Mutating a minibinder against a Mesorhizobium DUF6894 domain-containing protein

Target sequence: MPRFFFDFADAGATYPDTEGTELPNVEAAKAEAATALAEIVRDRSRDGIYRELVVTVRSEIGEILLQVVARFEIATVPANTAPAPGRT

Starting minibinder, 89 residues: MSEKEEQIEKLEKAIRYYNKGMVQIAIQLMINLFPDESGGYVLDTSSMSPEDRKAFELARNDPEEYFSSEEGKGQFKKNAEKLLEYAKQ

The target site combines a helical face (E32, A36, E39, I40, R42, D43, R44), strand aromatics (F6, F8, Y15) and loop residues including E19, T21 and R46. The binder meets it with helices 1 and 2, the loop between them, and helix 4. All structures and outcomes here are computed, not measured. Each trial mutates the baseline, the best design so far, and is compared with it. Mutations always refer to the binder.

Trial 1 combines M22->R, Q28->D and N32->E, and its predicted binding is judged far worse. In the baseline, M22 rests against target F6, T21 and E32, while binder Q28 and N32 hydrogen-bond to target R44. The variant cannot be placed reliably. A charge beside target F6 may be costly, but the mutations cannot be separated. They are dropped.

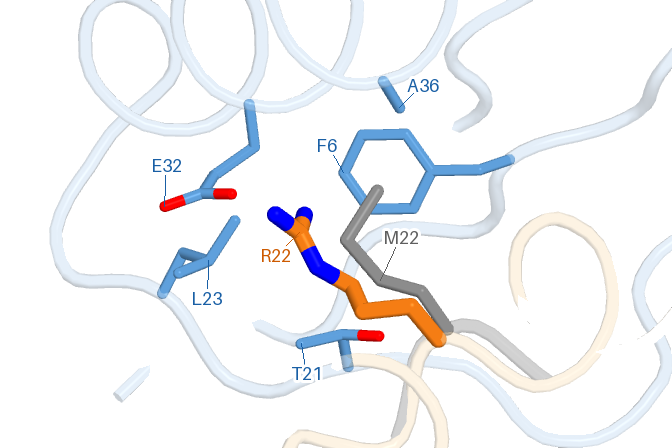
M22->R overlaid on the earlier pose, with the old side chain gray, the new one orange, and target F6, T21, L23, E32 and A36 blue. Only one of the repeated predictions is pictured each time, with dashes for its possible hydrogen bonds; the description keeps to bonds found in a majority of the models.

In trial 2, the S68->Q variant is predicted to bind more strongly. S68, on helix 4, has no lasting target contact, whereas the longer glutamine reaches target Y15. Binder K20 also gains a backbone hydrogen bond to target T21. Both changes plausibly help, and Q68 joins the baseline.

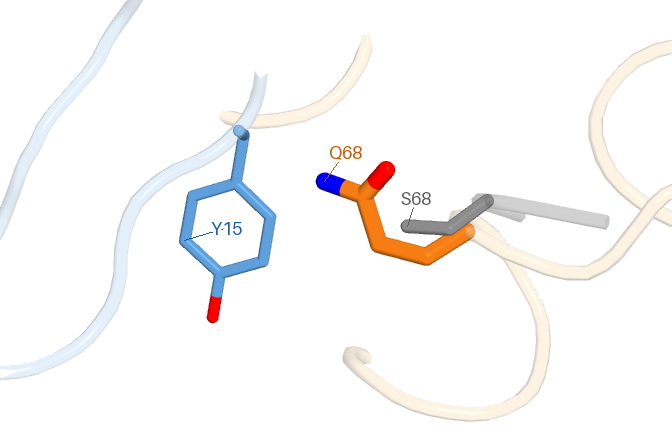
S68->Q beside target Y15.

Trial 3, M22->H, is annotated as strongly affinity-reducing in the prediction. No dependable binding mode emerges. A rigid, polar ring is probably a poor substitute for flexible, nonpolar methionine against target F6. M22 stays.

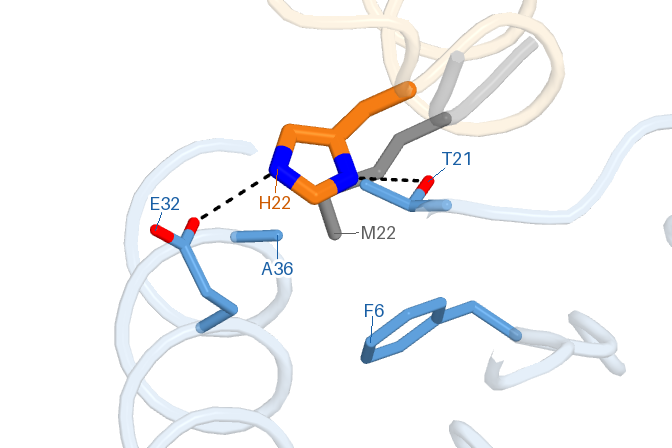
M22->H with target F6, T21, E32 and A36.

For K13->R, trial 4, computed binding is higher. In the baseline, this helix 1 lysine forms a salt bridge with target E39. Arginine keeps it and also bridges to target D43, although the positive target R42 remains close. Its broad guanidinium group likely spans the acids better. R13 is carried forward.

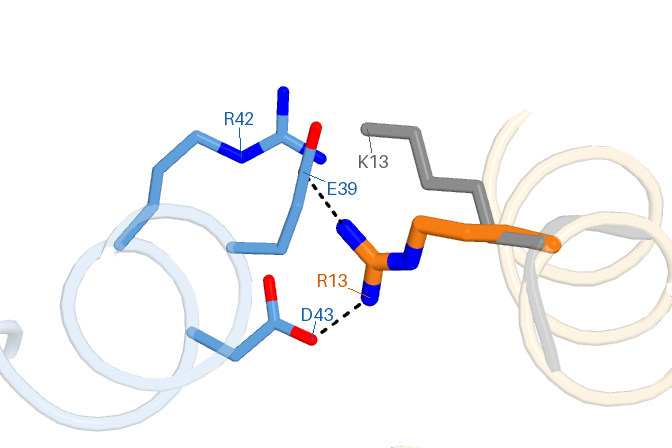
K13->R with target E39, R42 and D43.

Trial 5, M22->I, is flagged for a large predicted affinity loss. Methionine's fit against target F6, T21 and E32 gives way to an uncertain pose. Isoleucine is also hydrophobic but branches near the backbone, which suggests that shape matters here too. The baseline stands.

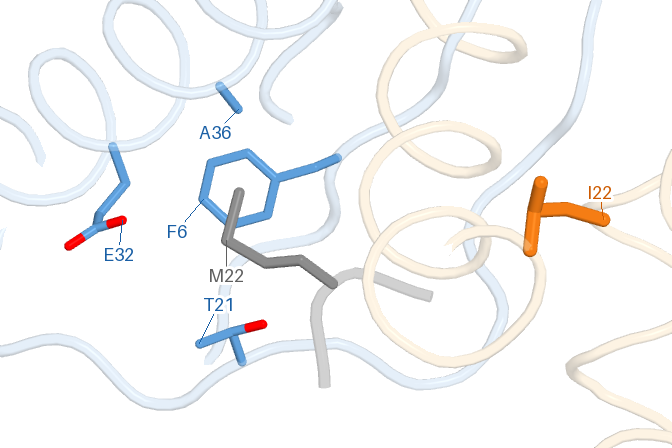
M22->I overlaid on the earlier pose, near target F6, T21, E32 and A36.

Trial 6 sets N32->Y against the baseline, and modelled binding comes out far worse. N32, on helix 2, lies against target D43 and R44 and hydrogen-bonds to both. The variant has no trustworthy placement, perhaps because the ring is too bulky for this polar spot. It is discarded.

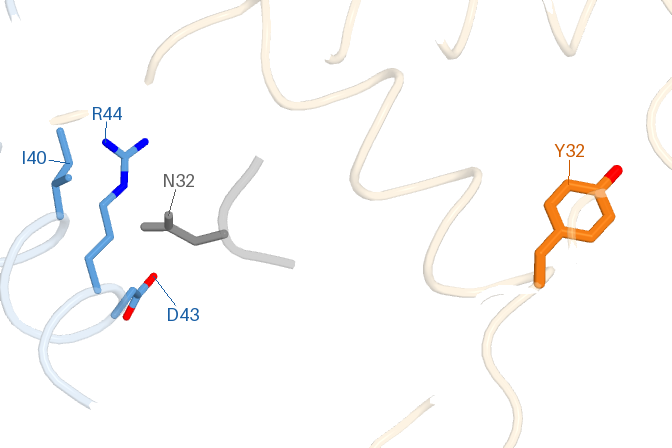
N32->Y overlaid on the earlier pose, near target I40, D43 and R44.

In trial 7, with R13->E, Q28->M and L29->V, binding is expected to be far weaker. The new contacts are unresolved. Glutamate would face the acidic target E39 and D43, methionine lacks the amide that Q28 offers target R44, and valine has less reach toward target I40. Any of these could contribute, and none is kept.

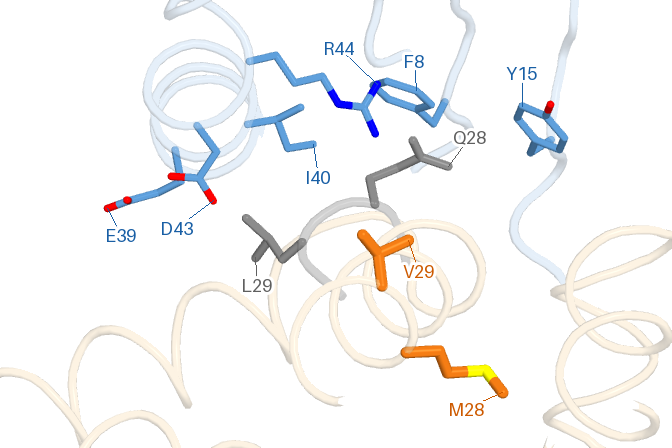
Q28->M and L29->V overlaid on the earlier pose, near target F8, E39, I40 and R44.

The annotation for trial 8, Q68->F, is reduced predicted affinity. Phenylalanine still touches target Y15. Elsewhere, binder Q24 gains contacts with target P16 and D17, but binder K20 loses its backbone hydrogen bond to target T21, and binder I25 loses contact with target I40. The ring may shift the binder unfavorably, and Q68 stays.

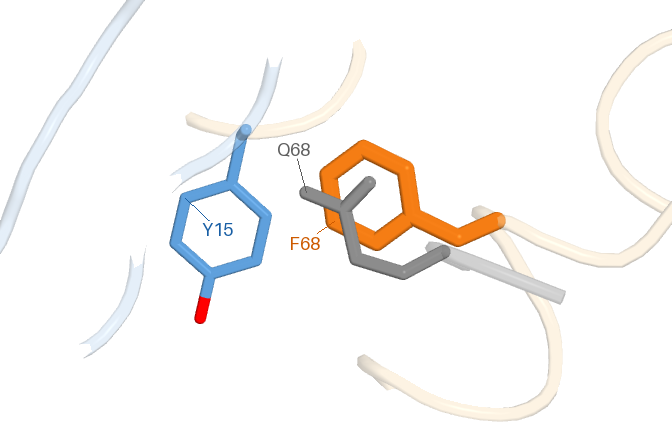
Q68->F beside target Y15.

For trial 9, combining R13->A, N32->I and Q68->V, computed binding is much lower. The pose is unreliable. These nonpolar side chains cannot supply the salt bridges and hydrogen bonds to target E39, D43 and R44, a likely cost. The set is dropped.

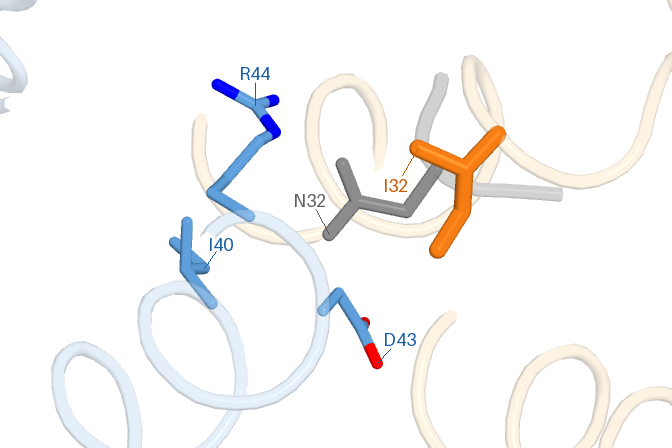
N32->I with target I40, D43 and R44.

Trial 10, with K10->R, K20->Y and L29->F, draws a flag for a large modelled affinity loss. R10 keeps the salt bridge to target D43 but approaches the like-charged target R46. Y20 trades a salt bridge with target E32 for packing, and F29 extends its packing to target D43. Binder Y17 gains a hydrogen bond to target E39, while binder Q28 loses its backbone hydrogen bond to target R44. The added contacts apparently fail to offset the polar costs, so the baseline holds.

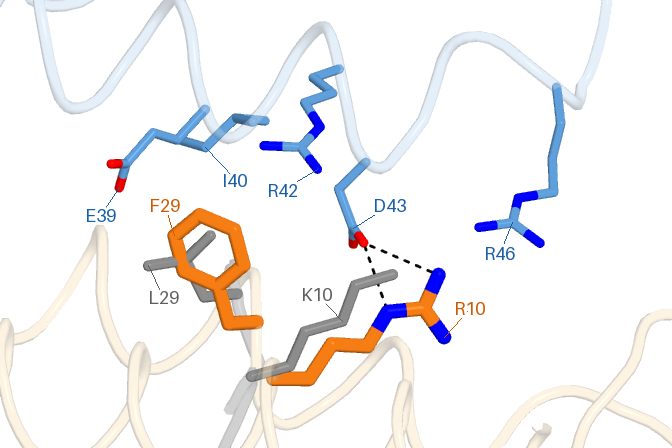
L29->F and K10->R with target E39, I40, D43 and R46.

Trial 11 tests R13->L, Q24->Y and N32->H, and predicted binding is rated far worse. No convincing complex is found. Leucine cannot bridge to target E39 and D43, and the larger rings may crowd target Y15 at binder position 24 and target D43 and R44 at position 32. Nothing is retained.

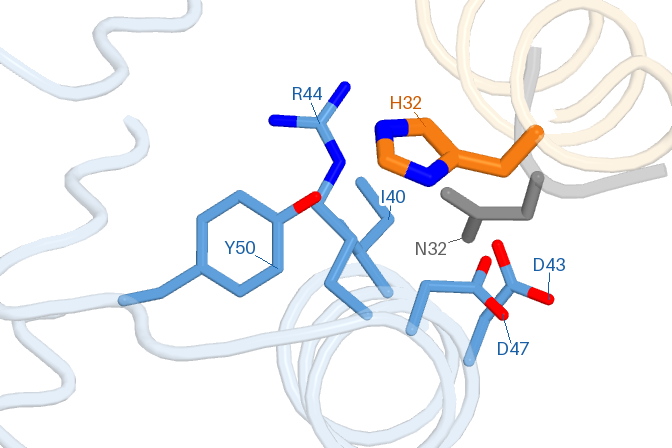
N32->H with target I40, D43, R44, D47 and Y50.

In trial 12, the variant carrying G21->H, Q28->T and Q68->K has a much weaker modelled hold on the target. Its placement is uncertain. G21 only grazes the target loop around G20 and T21, where a side chain might not fit, and threonine may fall short of target F8 and R44. The baseline is unchanged.

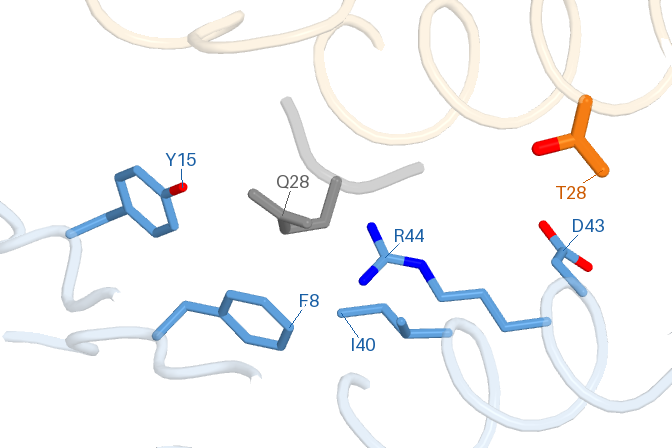
Q28->T overlaid on the earlier pose, near target F8, I40 and R44.

Trial 13, combining G21->R, M22->F and E64->D, is marked as sharply reducing computed affinity. New contacts cannot be assigned. The binder loop becomes bulkier beside target F6 and T21, and the shorter acid may miss the hydrogen bond that E64 makes to target Y15. All are set aside.

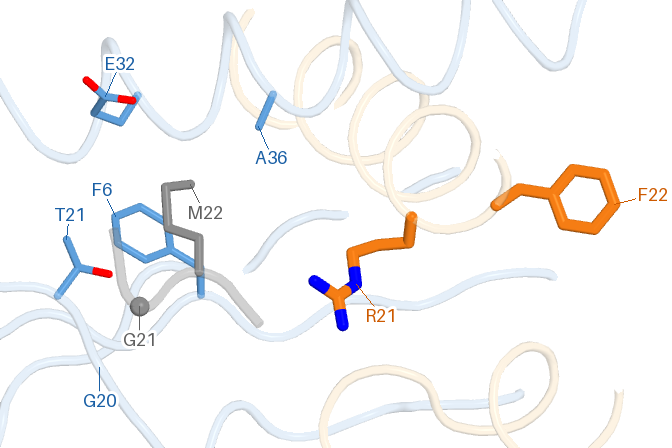
M22->F and G21->R overlaid on the earlier pose, near target F6, G20, T21 and E32.

For trial 14, with E3->L, Q7->T and N32->D, predicted binding is higher. Positions 3 and 7, on helix 1, make no persistent target contact before or after. D32 replaces asparagine's hydrogen bonds with a salt bridge to target R44, despite the nearby negative target D43. Binder G21 gains a backbone hydrogen bond to target T21 as binder K20 loses its own, and binder Q24 picks up target P16 and D17. Binder Q28 gives up target I40 and its backbone hydrogen bond to target R44. The salt bridge is a plausible cause, but no variant isolates it. All three mutations enter the baseline.

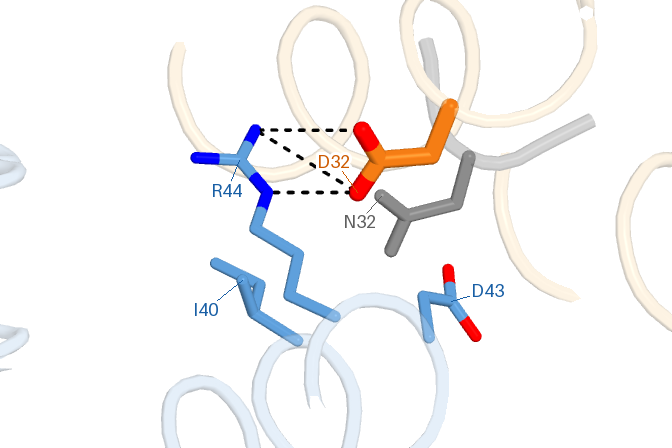
N32->D with target I40, D43 and R44.

The flag on trial 15, with E9->Q, M22->S and V23->E, is a large expected affinity loss. Q9 gives up the salt bridge to target R42. S22 hydrogen-bonds to target T21 but no longer covers target F6 and E32, and E23 puts a negative charge against target E19. Binder L29 also loses target I40. Lost contacts and repulsion probably add up, and the variant is dropped.

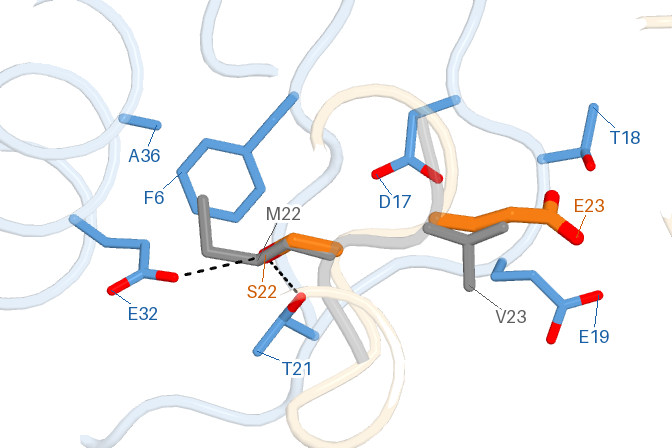
M22->S and V23->E with target F6, E19, T21 and E32.

Trial 16 compares R16->K with the baseline, and computed binding is judged worse. Neither side chain at this helix 1 position touches the target consistently, so the contacts do not explain the result. R16 stays.

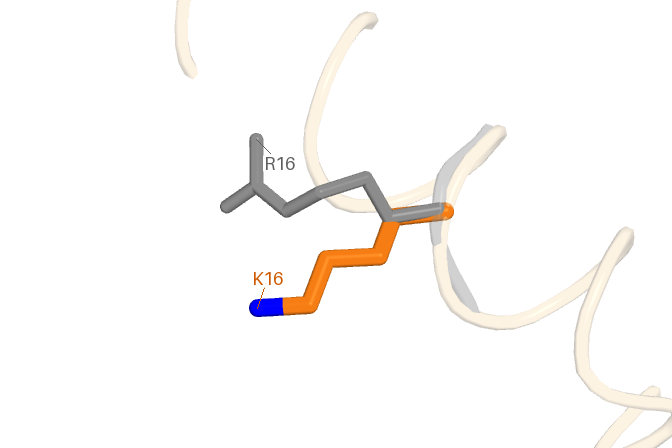
R16->K, with no target residue near enough to draw.

The best design comes from trial 14 and carries E3->L, Q7->T, K13->R, N32->D and S68->Q. It is predicted to bind far better than the start, with a confidently modelled interface.

Final sequence: MSLKEETIEKLERAIRYYNKGMVQIAIQLMIDLFPDESGGYVLDTSSMSPEDRKAFELARNDPEEYFQSEEGKGQFKKNAEKLLEYAKQ

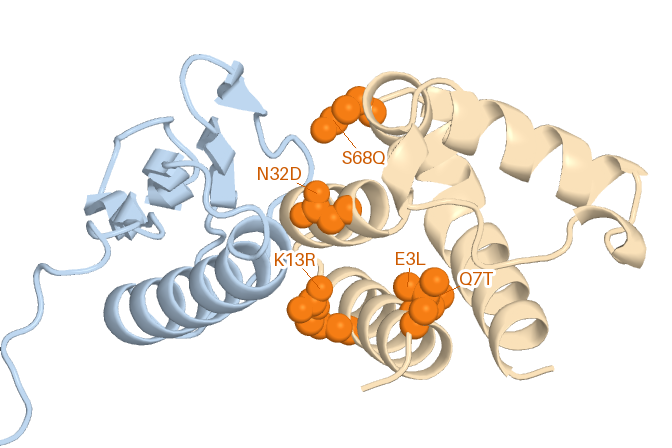
The final complex, with the target pale blue, the binder pale orange, and side chains that differ from the start as orange spheres.

Against this target, the predictions favor a nonpolar center bordered by matched charges. At the center, binder M22 lies on target F6, and even isoleucine fails to replace it. Binder Y17, I25 and L29 cover target A36, E39 and I40. Around them, binder position 13 favors arginine for target E39 and D43, and position 32 a short polar side chain, with aspartate facing target R44 in the best design. Position 68 favors glutamine over serine or phenylalanine beside target Y15.

The best design also keeps binder G21, the hydrogen bonds from binder Q24, Q28 and E64, and the salt bridges from binder E6, E9 and K20, though none is tested alone. The predictions argue against replacing M22 or placing a ring at position 32. Less directly, through combined mutations, they also disfavor enlarging G21, removing the positive charge at position 13, or setting an acid against target E19.